The target was histone-lysine N-methyltransferase, H3 lysine-36 specific, from Nilaparvata lugens.

Target sequence: MRRLAEMEVDREPPVLPPPPPVDIVGNLMWGRLGKQPYWPAMVAVDEDGLYFKQKITENGVLRRQFYVEWLADGRRSWVGATYLAPFERPENPTPEGLRNTLREWVLNHRKSKESLKALKIPRRLQGKIDAAIEEALELQDNFH

Starting antibody Fv, numbered sequentially along each chain: VH: EVQLVESGGGLVQPGGSLRLSCAASGFPVSSSPMSWVRQAPGKGLEWVSVIYASENTDYADSVKGRFTISRHNSKNTLYLQMNSLRAEDTAVYYCARGVRLFKVWGQGTTVTVSS VL: DIVMTQSPSFLSASVGDRVTITCRASQGINPIVAWYQQKPGKAPKLLIYADPRLQSGVPSRFSGSGSGTEFTLTISSLQPEDFATYYCQQRISSSNPTFGQGTKLEIK

A model of the two together, with the target as the first chain:
């Protein structure tokens, strides 16, 4: 067990990176659950005051999650960092401008078929996402 | 012009029921979260309930199980059904647009729960 | 729920004074608090909805600051129309939105 364990067993646990500072709570993100469309969300705290979790899996992979509240919906979820995208303010702060900044970011940083499909909004959800985007635009004027 | 006008307040005995209305103009009530916020005489503000654009609802612990928030989209009106009223429910009730930030408020309607 | 505790509960000041109202959260939150002004018999009015962002139409003498658990509202030079009750509100909790108990600002 020694040589195999030596490769996989540190004398101390791997050092986790420091968590993001608590001032990330309240920041806007785009998030998705699995194959669902990207949706505006806000970083929140759970009942224990936690906004962020991380661990290193047995395979050495760093898994990071943020607690978010989905805008215009009010439900909350722990969402993996790979399912999140920054909510950047476009020069023209319209719903289309926001969607364009998301599309550009996803094309440049994620590149998965799943992420690209998540850019499309089913027609049945268009009214609901419009409400979420309007709430997000209003809140975004609060930062900076 | 965005405006909220509450109505339906009054005097009611403990254990009674009352339904508040909030007529909105200048925007659809279905397009944003809508909340009720109350203020007991001489006291501070207490959030009571929200209905989201998705129609999900949430309530303060002090009213959960007794109060029901709803809306009628074609009437552009928000409602608060209050059952099993208690003396501590005595307050001015405001409807407000939002759940995290309240930019638009009505002028309030007064509910008094007294024997 | 996150409890927001304001201090002082009452403040007596003169026109032209600089005043500071403090709001403390029961656990750490980011600097995203809102501040409201309420005059007797009126609905609350939003003043500040993110530190340091002002609601449109709010005079620049109002400012907010803070981080972690402590947040402040400052009025740099009191005007007669500023005598009111002020509330802070956390708005990003996993629980219900909660308000401070209020600070009544009275003329001296």
């Amino acid at each position: 067990m020694r040589r195999l364990a030596e490769m996989e067993v540190d004398r101390e646990p791997p050092v986790l990176p420091p968590p993001p500072p608590v001032d990330i709570v309240g920041n806007l993100m785009w998030g998705r659950l699995g194959k669902q469309p990207y949706w505006p969300a806000m970083v929140a705290v759970d009942e224990d005051g936690l906004y962020f979790k991380q661990k290193i899996t047995e395979n050495g992979v760093l898994r990071r999650q943020f607690y978010v509240e989905w805008l215009a919906d009010g439900r909350r979820s722990w969402v993996g960092a790979t399912y999140l995208a920054p909510f950047e303010r476009p020069e023209n702060p319209t719903p289309e401008g926001l969607r364009n900044t998301l599309r550009e970011w996803v094309l440049n940083h994620r590149k998965s078929k799943e992420s690209l499909k998540a850019l499309k909004i089913p027609r049945r959800l268009q009214g609901k996402i419009d409400a979420a985007i309007e709430e997000a635009l209003e809140l975004q004027d609060n930062f900076h | 012009e965005v405006q909220l006008v509450e109505s339906g307040g009054g005097l009611v005995q403990p254990g009674g029921s009352l339904r508040l209305s909030c007529a909105a103009s200048g925007f659809p009530v279905s397009s944003s979260p809508m909340s009720w916020v109350r203020q007991a005489p001489g006291k501070g503000l207490e959030w009571v309930s929200v209905i989201y654009a998705s129609e999900n609802t949430d309530y303060a612990d002090s009213v959960k199980g007794r109060f029901t928030i709803s809306r009628h989209n074609s009437k552009n009106t928000l409602y608060l059904q209050m059952n099993s009223l208690r003396a501590e429910d005595t307050a001015v009730y405001y409807c407000a647009r939002g759940v995290r930030l309240f930019k638009v408020w009505g002028q309030g309607t007064t509910v008094t729960v007294s024997s | 729920d996150i409890v927001m505790t304001q201090s002082p509960s009452f403040l007596s000041a003169s026109v032209g004074d600089r005043v500071t109202i403090t709001c403390r959260a029961s656990q750490g939150i980011n600097p995203i608090v809102a501040w409201y002004q309420q005059k007797p018999g009126k609905a609350p009015k939003l003043l500040i909805y993110a530190d340091p962002r002002l609601q449109s139409g709010v005079p620049s003498r109002f400012s907010g600051s803070g981080s972690g658990t402590e947040f402040t509202l400052t009025i740099s030079s009191l005007q007669p129309e500023d005598f009111a009750t002020y509330y802070c509100q956390q708005r990003i909790s996993s629980s219900n939105p909660t308000f401070g108990q209020g600070t009544k600002l009275e003329i001296k």

All structures and outcomes here were computed predictions, and none was confirmed by experiment.

Trial 1 changed VH Y to L at position 52, A to G at 53 and L to Y at 101, plus VL G to E at 28. Against the starting design, it likely lost heavily on binding. VH Y52 had rested against the target's A72, D73 and G74, while VH A53 made a backbone hydrogen bond to that loop. The variant could not be placed reliably, leaving the lost aromatic ring as only a suspect.

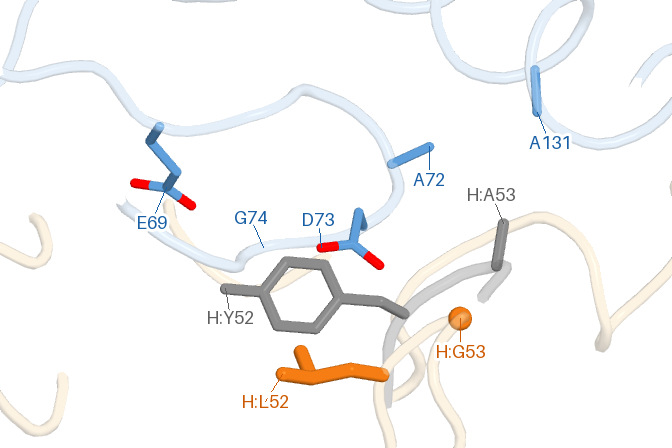
VH Y to L at position 52 and A to G at 53 near target A72, D73 and G74, with old side chains gray, new ones orange and target residues blue. Each close-up shows one of several predicted models, with close polar atoms joined by dashes; a bond that most other predictions lack is treated as absent in the text.

Trial 2 changed VH S to V at position 54, plus VL N to K at 30, I to P at 32 and S to R at 95. Carrying these, the antibody was predicted to be a stronger binder, and it became the best design so far. VH V54 gave up serine's hydrogen bonds to target D73 but added packing against A72 and K128. VL K30 traded a hydrogen bond to the target's V25 backbone for bonds to N27 and the D23 backbone. These gains may have outweighed losing VL I32's contact with target F143 and placing VL R95 beside the like-charged target R76.

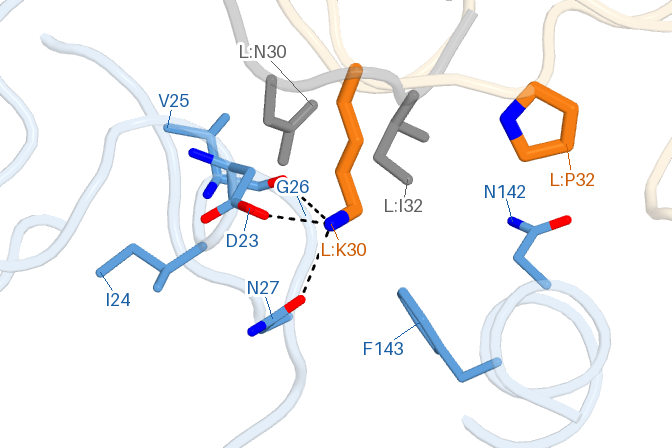
VL N to K at position 30 and I to P at 32, with target D23, V25, N27 and F143.

Trial 3 changed VH Y to I at position 52 and VL S to W at 94. This variant was expected to bind far more weakly than the best design so far and was dropped. VL S94 had only grazed target R76, and the variant had no dependable placement to inspect. Again, though, a branched side chain had replaced the ring at VH 52.

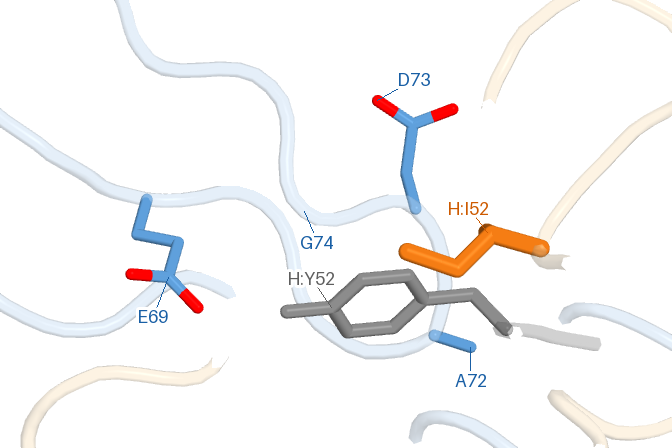
VH Y to I at position 52, with target A72, D73 and G74.

Trial 4 changed VH Y to G at position 52 and V to I at 54, plus VL A to L at 50 and R to F at 53. Following these substitutions, predicted binding was much weaker, and none was kept. VL A50 and R53 had touched target N142 and H144, respectively. The new arrangement was too uncertain to interpret, but glycine at VH 52 offered no side chain to cover the target's A72–G74 loop.

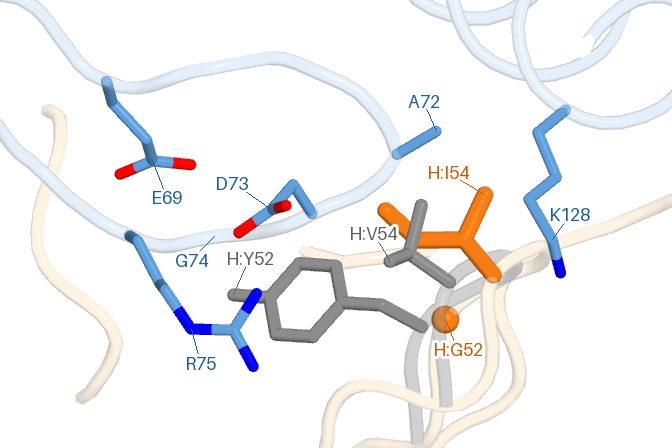
VH Y to G at position 52 and V to I at 54, overlaid on the earlier design's pose near target A72, D73, G74 and K128.

Trial 5 changed VH Y to F at position 52, A to I at 53 and V to R at 99. Against the best design so far, it likely won on binding, and all three were carried forward. VH F52 preserved tyrosine's loop contacts, suggesting that the hydroxyl was dispensable. VH I53 kept the backbone bond to target A72 and added packing against A72, K128 and A131. VH R99 formed a salt bridge with target E69, though close to R76, where valine had merely brushed target E135. The binder also shifted, and VH R100 lost its bridge to target E135.

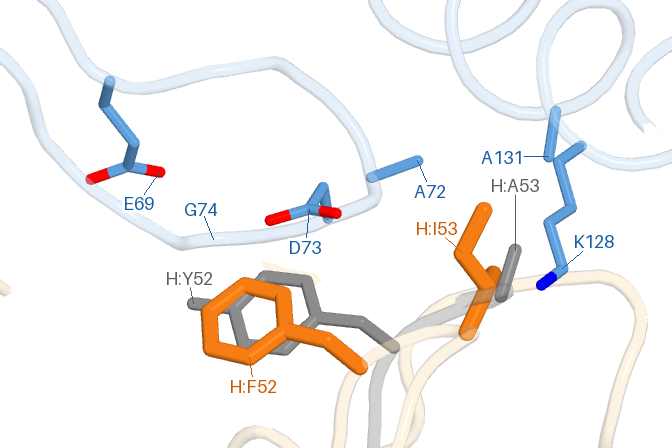
VH Y to F at position 52 and A to I at 53, with target A72, D73, K128 and A131.

Trial 6 changed VH P to V at position 33 and V to S at 54, plus VL P to F at 32. With these, the antibody was predicted to bind about as well as the best design so far, which stayed in place. VH V33 touched target A72 as proline had, and VH S54 exchanged packing against target K128 for a hydrogen bond to the D73 backbone. VL P32 had by now settled against target D141, N142 and F143, of which phenylalanine kept only N142. Gains and losses may have cancelled.

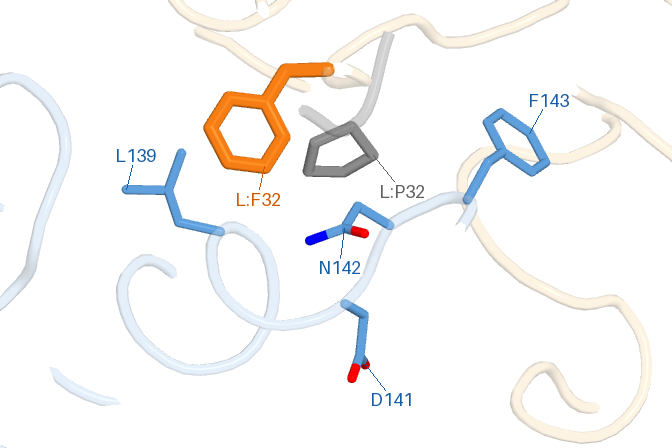
VL P to F at position 32, with target L139, D141, N142 and F143.

Trial 7 changed VL P to G at position 31 and P to F at 32. The variant showed stronger predicted binding and became the best design so far. Where proline had only skimmed the surface, VL G31 made a backbone hydrogen bond with target F143. VL F32 now lay against target G26, L139 and N142, and VH R100 regained its bridge to target E135. Since the same phenylalanine had appeared in a tie, glycine's flexibility may have helped it fit, although that trial also differed in VH.

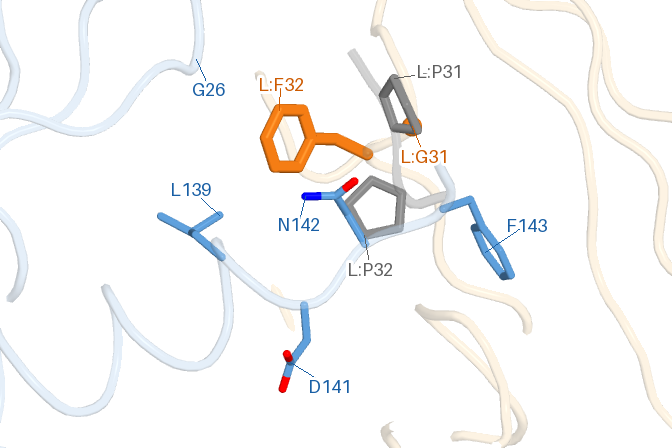
VL P to G at position 31 and P to F at 32, with target G26, L139, N142 and F143.

Trial 8 changed VH K to T at position 103 and VL K to R at 30. Afterward, the antibody was predicted to bind more weakly, so both were discarded. VL R30 kept lysine's hydrogen bonds, though not its packing against target D23. The likelier cost was at VH 103, where short, neutral threonine lost the salt bridge to target E138.

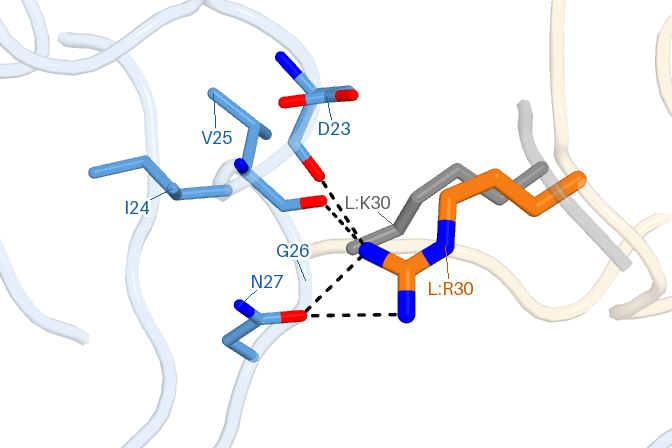
VL K to R at position 30, with target D23, V25 and N27.

Trial 9 changed VL R to T at position 91, I to F at 92, S to D at 93 and S to T at 94. Against the best design so far, it likely lost on binding and was set aside. VL T91 lost arginine's hydrogen bonds to the target backbone at E138 and D141. Packing at VL 92 moved from target G26 to V25, and VL D93 found no partner. New hydrogen bonds from VL T94 to target E69 and R76 apparently could not compensate.

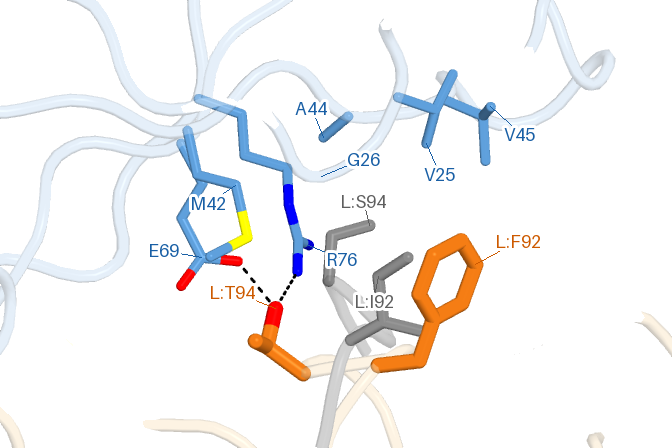
VL I to F at position 92 and S to T at 94, with target V25, G26, E69 and R76.

Trial 10 changed VH S to T at position 31, V to A at 54 and R to Q at 100, plus VL S to G at 94. Carrying these, the antibody was expected to be a far weaker binder and was not kept. Neutral VH Q100 touched target L139 but lacked arginine's salt bridges to E69 and E135, plausibly a major cost. The smaller VH A54 lost packing against target D73 and K128, and VL G94 lost the hydrogen bond to target R76.

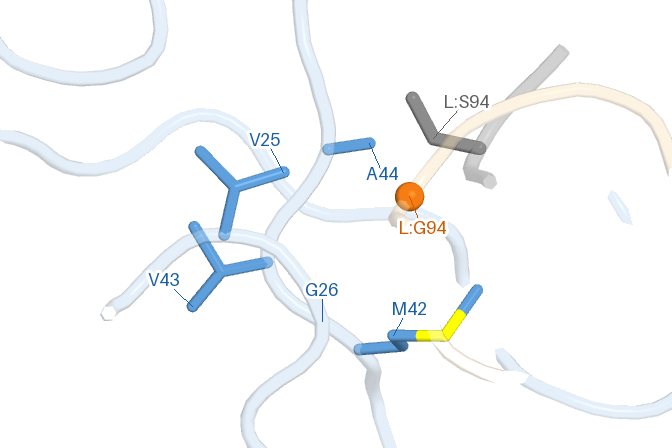
VL S to G at position 94, with the old binder overlaid on the new pose near target V25, M42 and A44.

Trial 11 changed VH L to Y at position 101 and K to H at 103, plus VL I to L at 92. This variant showed much weaker computed binding and was dropped. VH Y101 gained a hydrogen bond to target N142, but the packing and salt bridge that VH L101 and K103 had supplied at target E138 disappeared. VL L92 loosened against target G26, and VH I53 lost its hold on target A72, suggesting disruption beyond the substituted sites.

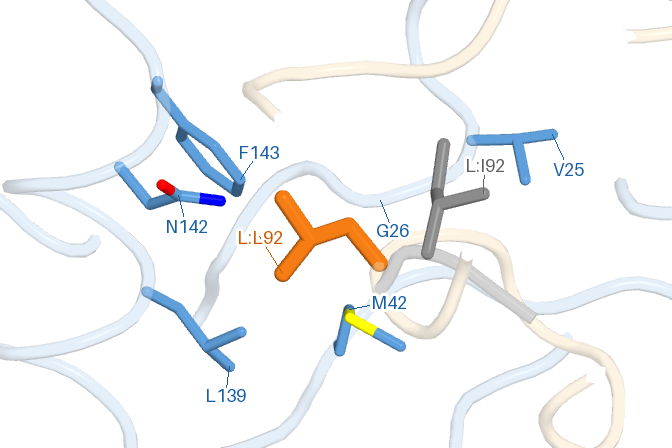
VL I to L at position 92, with target G26, M42, L139 and F143.

Trial 12 changed VH S to Y at position 32 and I to A at 53, plus VL K to Y at 30 and S to T at 94. Following these substitutions, modelled binding fell sharply, and none was retained. VH Y32 picked up the contact with target A131 that VH A53 gave up. However, VL Y30 lost lysine's hydrogen bonds to target D23, V25 and N27, and VL T94 traded target A44 and R76 for V25. The missing polar contacts may explain the decline.

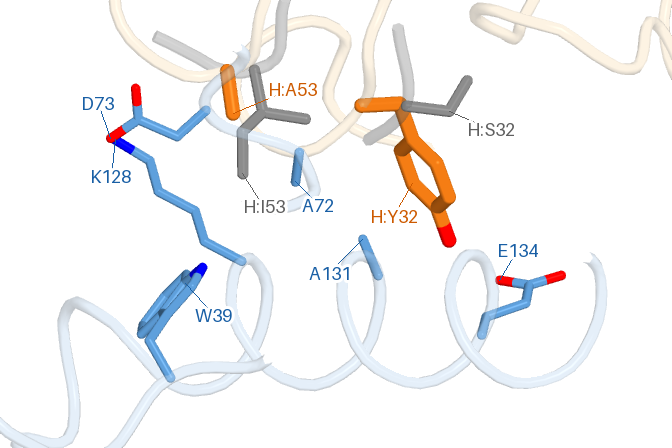
VH S to Y at position 32 and I to A at 53, with target A72, K128 and A131.

Trial 13 changed VL A to Y at position 50 and R to H at 95. Against the best design so far, the pair likely lost on binding and was discarded. VL Y50 touched target D141 and N142 just as alanine had, and VL H95 lost only glancing contacts, so local changes explained little. Farther away, salt bridges from VH D58 to target R76 and VH R99 to target E69 disappeared.

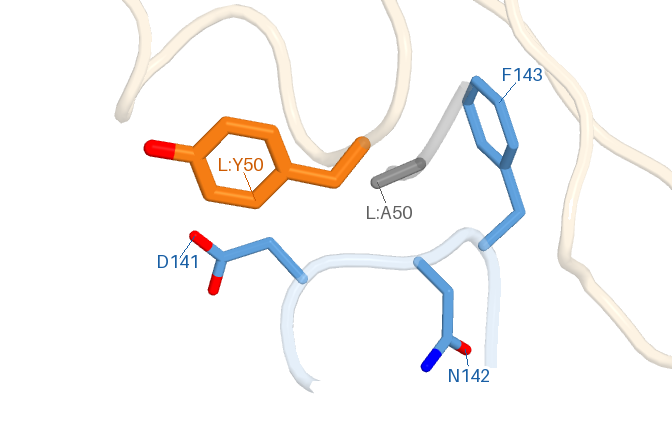
VL A to Y at position 50, with target D141, N142 and F143.

Trial 14 changed VH V to N at position 54, plus VL D to E at 51 and R to F at 91. With these, the antibody was predicted to be a much weaker binder and was not kept. VH N54 hydrogen-bonded to target D73 but left K128, while VL 51 made little contact either way. VL F91 lay against target L139, but its ring could not donate arginine's hydrogen bonds to the target backbone, a possible cause shared with trial 9.

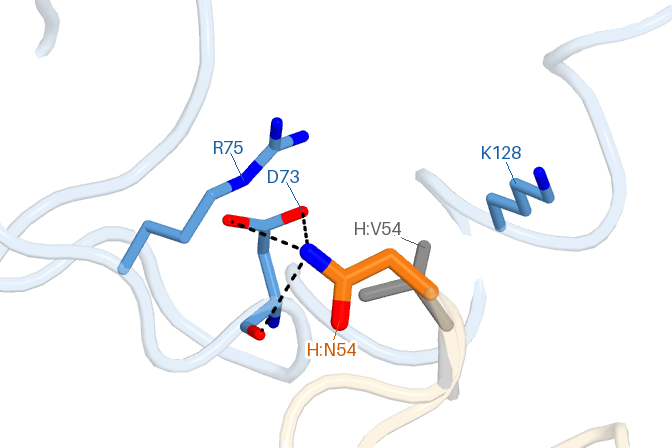
VH V to N at position 54, with target D73, R75 and K128.

The best design overall came from trial 7 and was predicted to bind far more strongly than the start. It combined the substitutions of trials 2, 5 and 7: VH F52, I53, V54 and R99, and VL K30, G31, F32 and R95.

Final sequence: VH: EVQLVESGGGLVQPGGSLRLSCAASGFPVSSSPMSWVRQAPGKGLEWVSVIFIVENTDYADSVKGRFTISRHNSKNTLYLQMNSLRAEDTAVYYCARGRRLFKVWGQGTTVTVSS VL: DIVMTQSPSFLSASVGDRVTITCRASQGIKGFVAWYQQKPGKAPKLLIYADPRLQSGVPSRFSGSGSGTEFTLTISSLQPEDFATYYCQQRISSRNPTFGQGTKLEIK

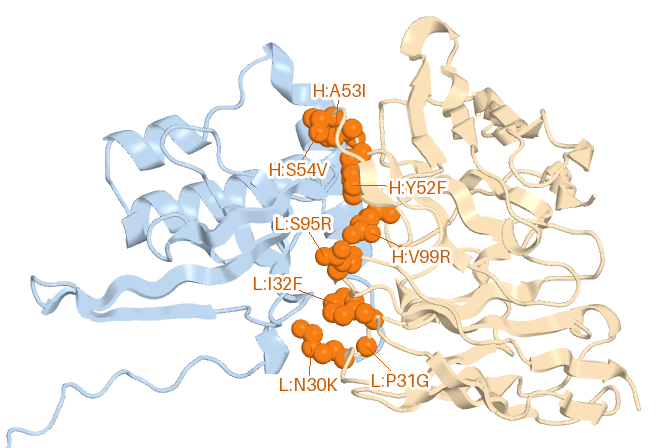
The final complex, with the target pale blue, the binder pale orange and side chains that differ from the start as orange spheres.

Because substitutions always came in groups, the lessons for single positions remained inferences. The predictions favored positive side chains facing the target's glutamates: VH R97 at E134, VH R99 at E69, VH R100 at E69 and E135, and VH K103 at E138. At the target's A72–G74 loop, they favored an aromatic ring at VH 52, with branched hydrophobic residues at VH 53 and 54 reaching target K128, although serine at 54 appeared tolerable.

In VL, they favored long hydrogen bond donors at 30 and 91 for the target's exposed backbone, and glycine at 31 followed by phenylalanine at 32 near target L139–F143. They disfavored designs that removed the VH 52 ring, gave up the charge at VH 100 or 103, or replaced VL R91. Enlarging VL A50 or replacing VL I92 or S94 also occurred only in designs predicted to bind more weakly.